Target, antibiotic biosynthesis monooxygenase from Actinomycetota: MIIIHGWADIEPARRDEVAEAAVALEAKSLTEPGNIHYGLSWSVERPNRLCLIEVWTDAAAHHAHTEEANVRAFSQLAAASCVEPPTFERYEGQPTS

Starting design, an 83-residue minibinder: DPNVLVIPEATEANVDRVRAWIIRVFGLEPYDVNVVLPDTSRSRAGDVNWVLFDVYDRETGDTTYHVARIERLPDGTFRIRPA

Structure prediction before any mutation:
Amino acid sequence: MIIIHGWADIEPARRDEVAEAAVALEAKSLTEPGNIHYGLSWSVERPNRLCLIEVWTDAAAHHAHTEEANVRAFSQLAAASCVEPPTFERYEGQPTS
Amino acid sequence: DPNVLVIPEATEANVDRVRAWIIRVFGLEPYDVNVVLPDTSRSRAGDVNWVLFDVYDRETGDTTYHVARIERLPDGTFRIRPA
Repeated sequence: MIIIHGWADIEPARRDEVAEAAVALEAKSLTEPGNIHYGLSWSVERPNRLCLIEVWTDAAAHHAHTEEANVRAFSQLAAASCVEPPTFERYEGQPTS
Repeated sequence: DPNVLVIPEATEANVDRVRAWIIRVFGLEPYDVNVVLPDTSRSRAGDVNWVLFDVYDRETGDTTYHVARIERLPDGTFRIRPA
């Protein structure tokens, strides 16, 4: 499985707009081939930090997702809304249970 | 400056130019590079945002994540340079 973990500090004035787009992104991404999980959340301690976790069956499924028009649109909005560059980390693994 | 690209608009129409520039400047010819430009519809002169790009290795399936700096200039064009 491929796991994507990331976060971005969203400018407070854009928080509601980004949150609305994130709901739509999550809903669509959960329907995509090879998606196991797709979750966007706000950090408890940092209320403007948007956190992302994705789980995909393989690298090809994740790569196809990154090419979707709605993902591109969300990324354009997020990139315009970040105080500092977003962070993304890629892992390979399996659930132990 | 050889490490600077100026584009008239930060839109999908110019993504291929930005990708070609990134590949050349960072030496990424063997990789698939996906580029996302920020939504600049509400940008003002002097605003600095991020060009997001990922580097995909088809042989290994590995992806690495990177940014470049983009600034809106007073004449309404955009200047891109390494972060």

The site centred on a helical stretch of the target from Arg72 to Ala80, which met the binder's second strand and the following loop. The binder's third and fourth strands reached target His63, Pro85, Pro86, Phe88 and Arg90. All structures and binding outcomes here were predicted by computation, and none was measured. Each step mutated the best binder so far, called the parent.

## Step 1: Ile23 and Gly61

Isoleucine 23 was changed to arginine and glycine 61 to leucine. Ile23, in the first helix, had no lasting target contact, while the backbone of Gly61, in the fourth strand, hydrogen-bonded to target Arg90. The predicted consequence was strengthened binding, and both mutations were kept.

Arg23 stayed out of contact, and Leu61 traded the hydrogen bond for packing against target Ala59 and His63. The added nonpolar contact may have helped, though neither mutation was tested alone.

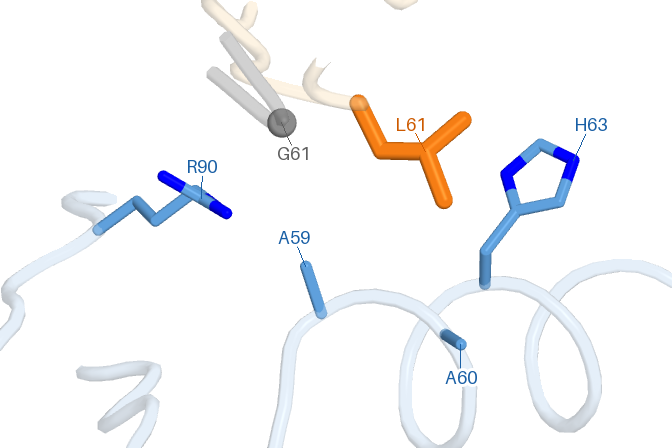
Glycine 61 to leucine beside target Ala59, His63 and Arg90, with the old residue gray, the new orange and the target's residues blue. In every panel, a dashed line is a polar contact in that particular model; the text counts only contacts that most of the models share.

## Step 2: Val36

Valine 36, a second-strand residue resting on target Ser75 and Gln76, was changed to isoleucine. The variant was predicted to bind more avidly than the parent and replaced it.

Ile36 kept the same partners, and binder Leu52 now reached target Ser75 too, although some packing elsewhere was lost. The extra methylene probably fitted the helix surface more closely while preserving the branched shape that suits a strand.

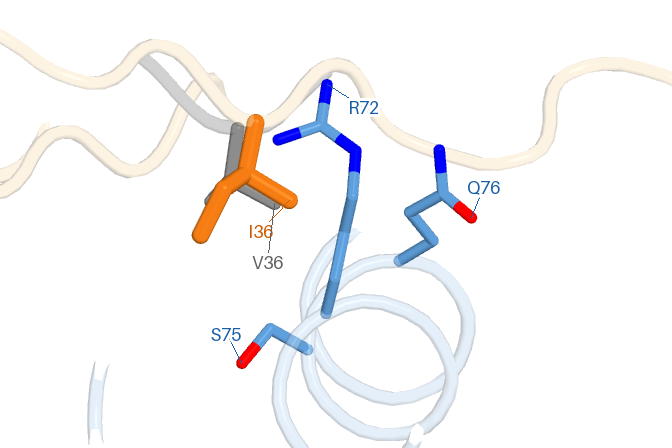
Valine 36 to isoleucine, with target Arg72, Ser75 and Gln76.

## Step 3: Pro38 and Val48

Proline 38 was changed to valine and valine 48 to isoleucine. The loop proline lay against target Ala79 and Ala80, while Val48, in the third strand, grazed target Cys82. Predicted engagement faded sharply, and the parent stayed.

The variant could not be placed reliably on the target. Proline's ring may have held the loop in shape, but either mutation could have been responsible.

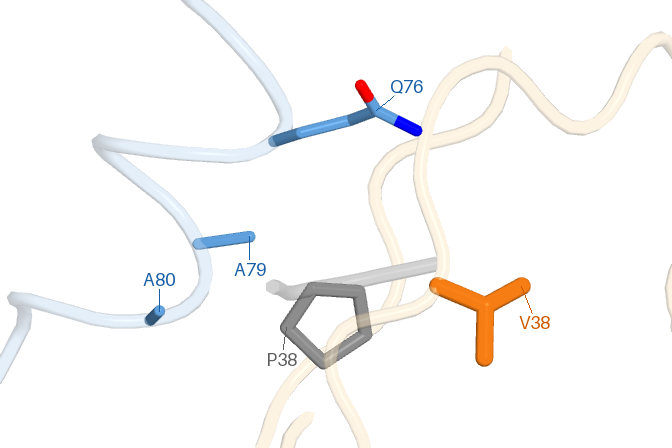
Proline 38 to valine, overlaid on the parent's pose, with target Gln76, Ala79 and Ala80.

## Step 4: Ile36, Ser43 and Ala83

The mutations were isoleucine 36 to valine, serine 43 to alanine and alanine 83 to valine. Ile36 rested on target Ser75 and Gln76, whereas the two loop residues had no regular partner. Predicted affinity was severely compromised, and the variant was dropped.

Val36 kept those neighbours and the loop positions stayed free, but binder Leu52 left target Ser75. Undoing step 2 plausibly contributed, though these modest contact changes did not explain so large a loss.

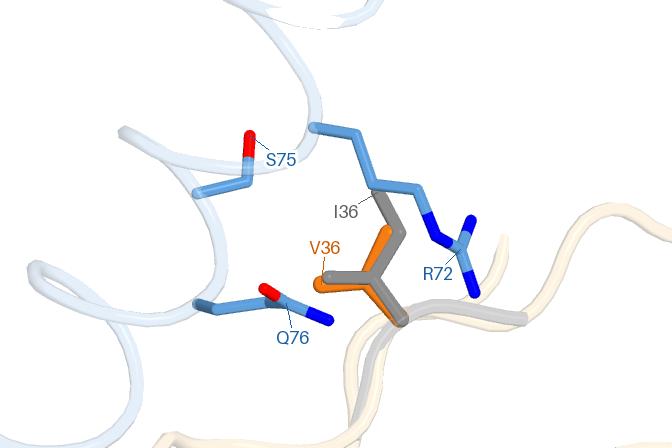
Isoleucine 36 to valine, with target Arg72, Ser75 and Gln76.

## Step 5: Asp54, Tyr65 and Ala83

This step changed aspartate 54 to asparagine, tyrosine 65 to glutamine and alanine 83 to valine. Asp54, in the third strand, brushed target Thr66, and the terminal Ala83 was free. Tyr65, in the fourth strand, lay against target Ile4, His62, Thr66 and Phe88 and hydrogen-bonded to target Glu54 and His62. The modelled complex seemed more tightly bound, and all three were carried forward.

Asn54 remained marginal, Gln65 kept only target Phe88, and Val83 met target Pro85. The backbone of binder Leu37 gained a hydrogen bond to target Gln76. These gains, or the removal of a charge at the interface, may have outweighed the tyrosine's lost contacts.

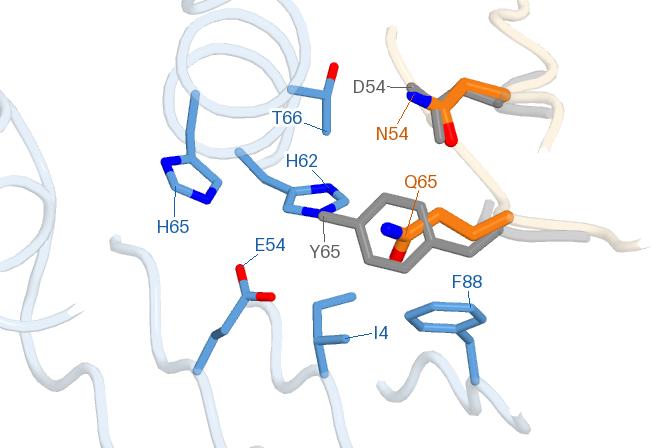
Tyrosine 65 to glutamine and aspartate 54 to asparagine, with target Ile4, Glu54, His62, Thr66 and Phe88.

## Step 6: Glu12, Tyr56 and Gln65

The mutations were glutamate 12 to phenylalanine, tyrosine 56 to aspartate and glutamine 65 to asparagine. Glu12, in the first helix, formed a salt bridge with target Arg72, while Tyr56 and Gln65 leaned on target His63 and Phe88 respectively. The combination was a large predicted setback and was discarded.

Phe12 found no partner and Asp56 scarcely reached target His63, although Asn65 still touched target Phe88 and hydrogen-bonded to its backbone. Losing the salt bridge, the ring packing or both was the likely cost.

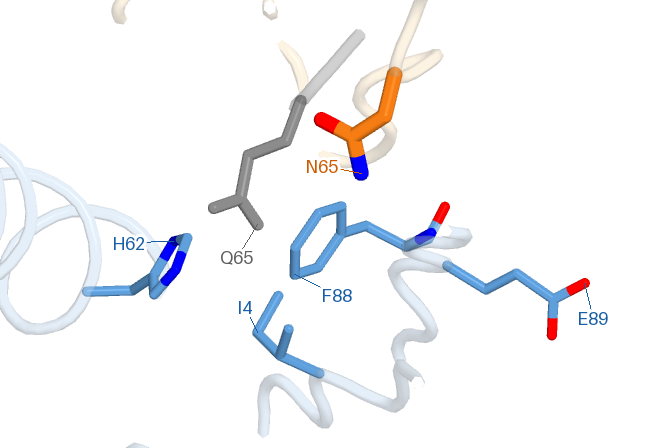
Glutamine 65 to asparagine, with target Ile4, His62, Phe88 and Glu89.

## Step 7: Asn34

Asparagine 34, which hydrogen-bonded from the second strand to target Arg72, was changed to threonine. The computed consequence was preserved binding, and the parent was retained.

Thr34 only grazed that arginine. The hydrogen bond appeared dispensable, perhaps because binder Glu12 and Val35 also held the same residue.

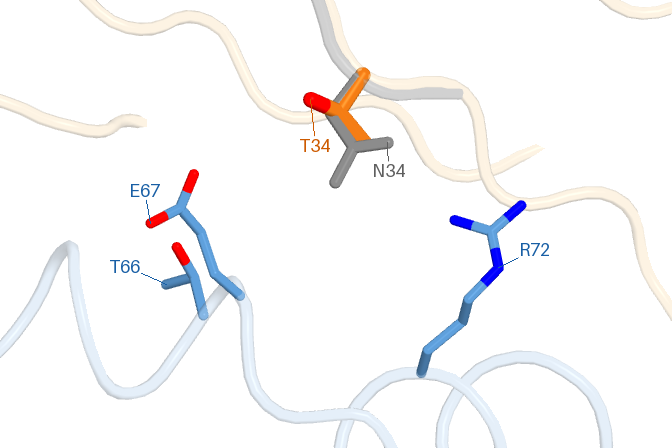
Asparagine 34 to threonine, with target Thr66, Glu67 and Arg72.

## Step 8: Tyr56 and Asp62

Tyrosine 56 was changed to isoleucine and aspartate 62 to glutamate. Tyr56 rested on target His63, and Asp62, in the fourth strand, formed a salt bridge with target Arg90 near the like-charged target Glu92. The variant was expected to bind about as well as the parent, which stayed.

Ile56 still packed against the histidine, and Glu62 touched the arginine without a salt bridge. A bulky aliphatic side chain could apparently stand in for the ring.

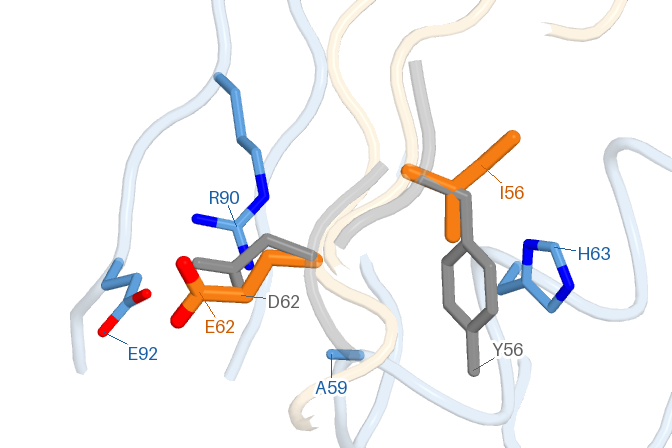
Aspartate 62 to glutamate and tyrosine 56 to isoleucine, with target His63, Arg90 and Glu92.

## Step 9: Asp39 and Trp50

Aspartate 39 was changed to tyrosine and tryptophan 50 to histidine. The loop residue Asp39 touched target Gln76, with a hydrogen bond between their backbones. Trp50, in the third strand, spread across target Ala79, Cys82, Glu84, Pro85 and Pro86 and hydrogen-bonded to the backbone there. Modelled engagement faded steeply, and neither mutation was kept.

The binder shifted, Tyr39 lost contact, and His50 retained only packing on target Ala79 and Pro85. The smaller ring probably could not cover this surface, although the loop mutation may have mattered as much.

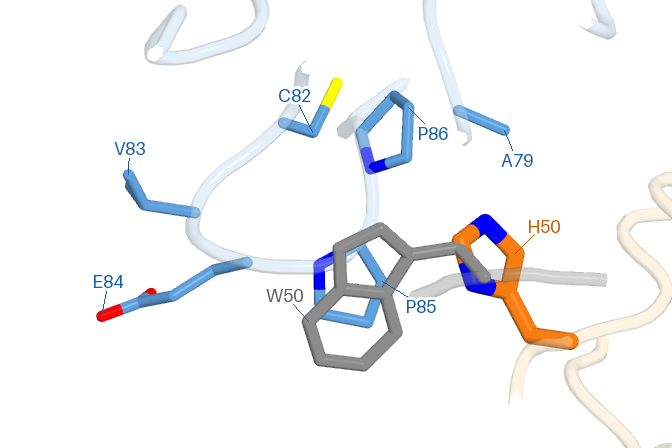
Tryptophan 50 to histidine, with target Ala79, Cys82, Glu84, Pro85 and Pro86.

## Step 10: Asp39

Aspartate 39, the partner of target Gln76, was changed to alanine on its own. Predicted affinity was badly compromised, so the parent remained.

Ala39 made no lasting contact, binder Glu12 and Val35 lost their bonds to target Arg72, and binder Leu37 lost its bond to target Gln76. Since alanine offers the same backbone groups, the aspartate side chain probably helped to position this whole segment.

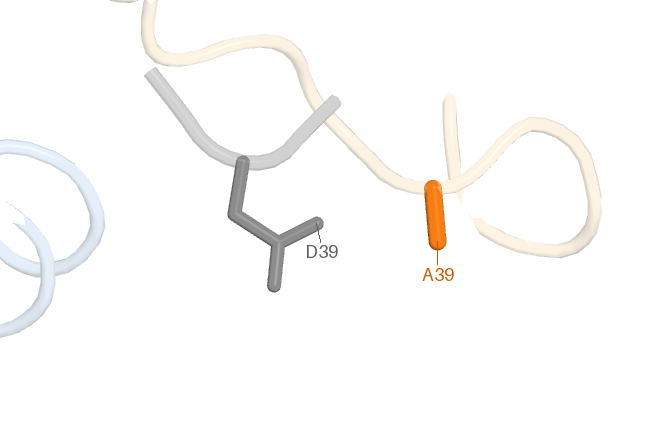
Aspartate 39 to alanine, with the parent overlaid on the variant's pose and no target residue near enough to draw.

## Step 11: Val35 and Asp62

Valine 35 was changed to isoleucine and aspartate 62 to lysine. The backbone of Val35, in the second strand, bonded to target Arg72, and Asp62 paired with target Arg90. The modelled complex seemed just as tightly bound, and the parent was kept.

Ile35 preserved the backbone bond. Lys62 lay against target Arg90 despite their like charges, suggesting that the salt bridge had contributed little, perhaps because nearby target Glu92 offset it.

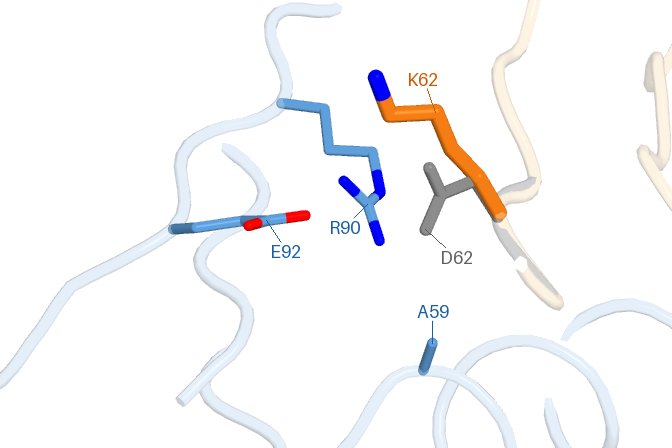
Aspartate 62 to lysine, with target Ala59, Arg90 and Glu92.

## Step 12: Leu52 and Tyr56

In the third strand, leucine 52 was changed to tryptophan and tyrosine 56 to phenylalanine. Leu52 sat on target Ser75 and Ala79, and Tyr56 on target His63. The pair was a predicted setback and was set aside.

Phe56 kept its partner, while Trp52 added target Ala78, Pro86 and Phe88. The contacts did not explain the loss, which might have reflected crowding by the indole or the missing tyrosine hydroxyl.

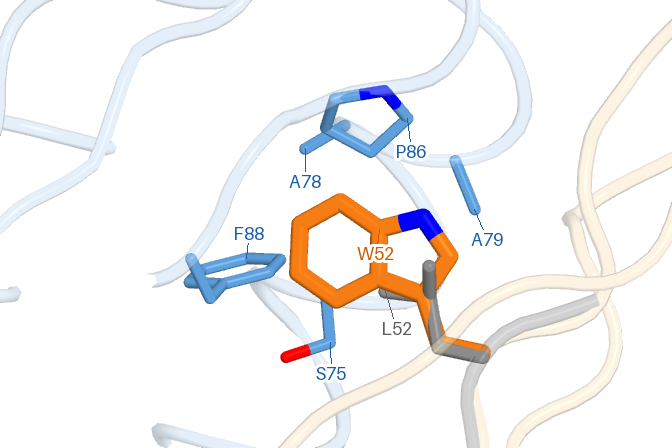
Leucine 52 to tryptophan, with target Ser75, Ala78, Ala79, Pro86 and Phe88.

## Step 13: Leu61

Leucine 61, by now only brushing target Ala59, Ala60 and His63, was changed to alanine. Binding was predicted to be preserved, and the parent stood.

Ala61 settled against target Ala59, so a large side chain seemed unnecessary here.

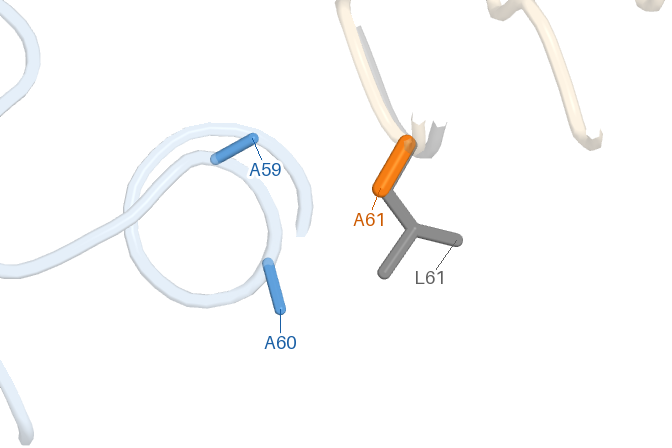
Leucine 61 to alanine, with target Ala59 and Ala60.

## Step 14: Asn34, Asp39 and Asn54

The mutations were asparagine 34 to aspartate, aspartate 39 to glycine and asparagine 54 to isoleucine. Asn34 and Asp39 hydrogen-bonded to target Arg72 and Gln76 respectively, and Asn54 skimmed target Thr66. The variant was predicted to bind far less avidly and was rejected.

No dependable arrangement of the complex emerged. Given step 10, losing Asp39 was a likely cause, though the other mutations could have contributed.

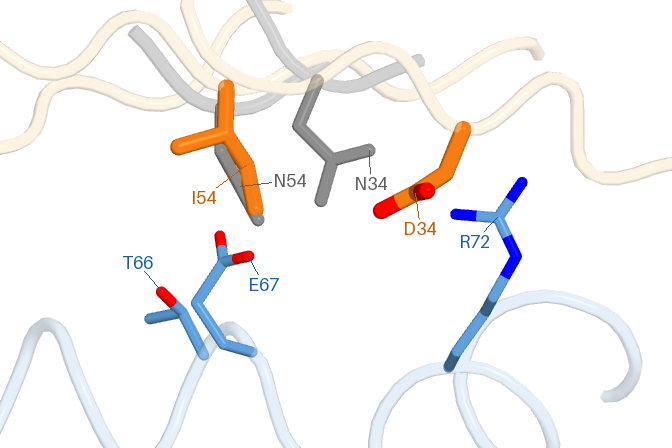
Asparagine 34 to aspartate and asparagine 54 to isoleucine, overlaid on the parent's pose, with target Thr66, Glu67 and Arg72.

## Step 15: Tyr56

Tyrosine 56, lying against target His63, was changed to asparagine. Computed engagement fell greatly, and the tyrosine stayed.

Asn56 hardly reached the histidine. Binder Trp50, Leu52 and Asp62 also lost some packing, though binder Leu61 gained contacts. As isoleucine had been tolerated, the position probably needed nonpolar bulk that a short polar side chain could not supply.

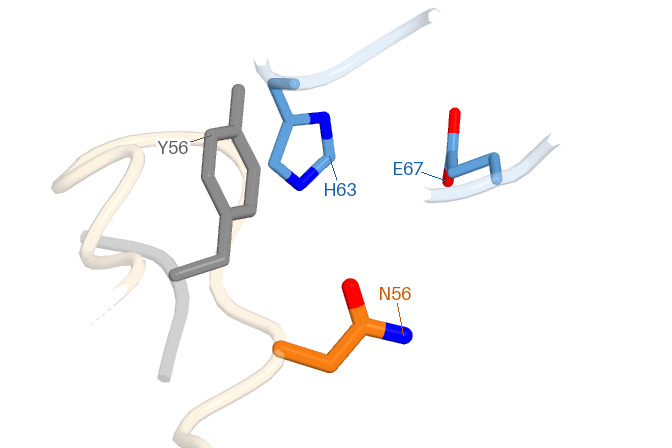
Tyrosine 56 to asparagine, with target His63 and Glu67.

## Step 16: Arg42

Arginine 42 was changed to leucine. This loop residue formed a salt bridge with target Glu17 while lying near target Arg14. Predicted affinity was compromised, and the mutation was dropped.

Leu42 merely grazed target Arg14. The lost attraction had apparently been worth more than any relief of repulsion between the arginines.

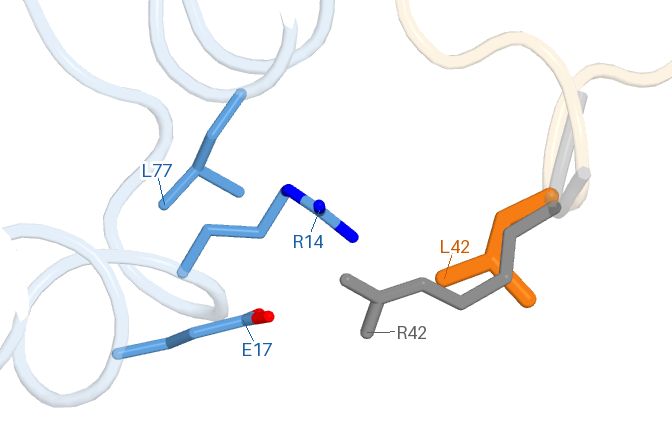
Arginine 42 to leucine, with target Arg14, Glu17 and Leu77.

## Step 17: Val48 and Asp62

Valine 48 was changed to isoleucine and aspartate 62 to proline. Val48 lightly touched target Cys82, and Asp62 packed and paired with target Arg90. The result was a major predicted setback, leaving the parent in place.

Ile48 had no stable partner, Pro62 made only a backbone hydrogen bond to target Arg90, and binder Thr63 lost its bond to target His63. Proline may have distorted a strand that had accepted glutamate and lysine. However, Ile48 was also present in step 3 and could not be ruled out.

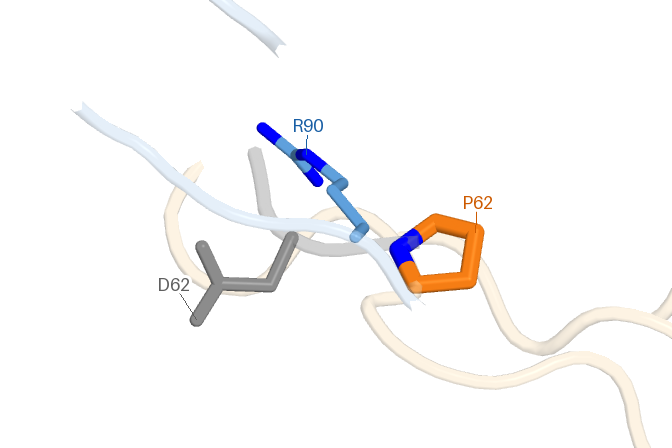
Aspartate 62 to proline beside target Arg90, with the parent overlaid on the variant's pose.

## Step 18: Gln65

Glutamine 65, which rested on target Phe88, was changed to histidine. The mutation was predicted to be a wash and was not adopted.

His65 kept that contact, added packing on target Ile4 and His62, and hydrogen-bonded to the latter. The cost of burying a polar ring may have cancelled these gains.

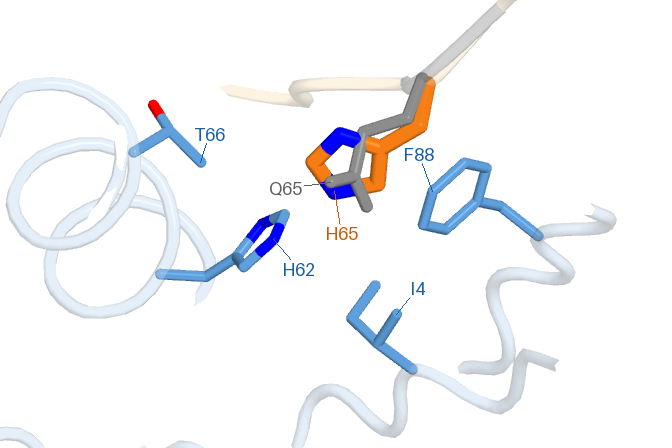
Glutamine 65 to histidine, with target Ile4, His62, Thr66 and Phe88.

## The final design and the target's preferences

The best design was the one made in step 5: DPNVLVIPEATEANVDRVRAWIRRVFGLEPYDVNVILPDTSRSRAGDVNWVLFNVYDRETLDTTQHVARIERLPDGTFRIRPV

It carried Arg23, Ile36, Asn54, Leu61, Gln65 and Val83. Its interface was modelled with confidence, and it was predicted to bind far better than the starting design.

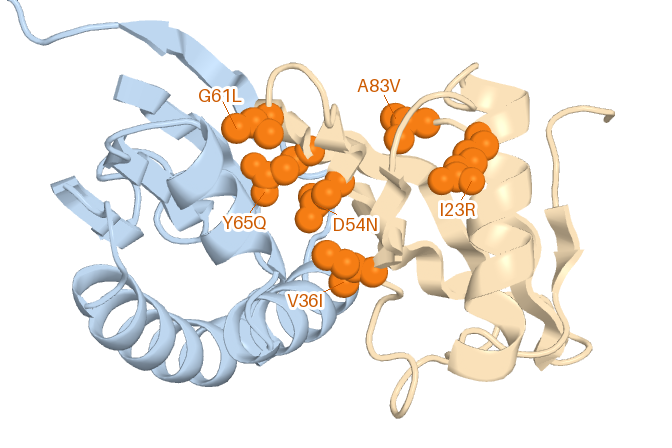
The final complex, with the target pale blue, the binder pale orange and side chains that differ from the start as orange spheres.

The predictions favored a binder that followed the target helix from Arg72 to Ala80, with backbone hydrogen bonds from binder positions 35, 37 and 39, isoleucine at 36 and aspartate at 39. They also favored nonpolar bulk at binder position 56 against target His63, and arginine at 42 opposite target Glu17. Binder Trp50, spanning the target's Pro85 loop, looked worth keeping, as did Glu12 and Pro38, although each was changed only alongside other residues.

Binder positions 34, 35, 61, 62 and 65 allowed some variety, and additional contacts did not by themselves improve predicted binding. The predictions argued against replacing Asp39 or Arg42 and against short polar residues at 56. Less certainly, they disfavored a smaller ring at 50, tryptophan at 52, isoleucine at 48 and proline at 62.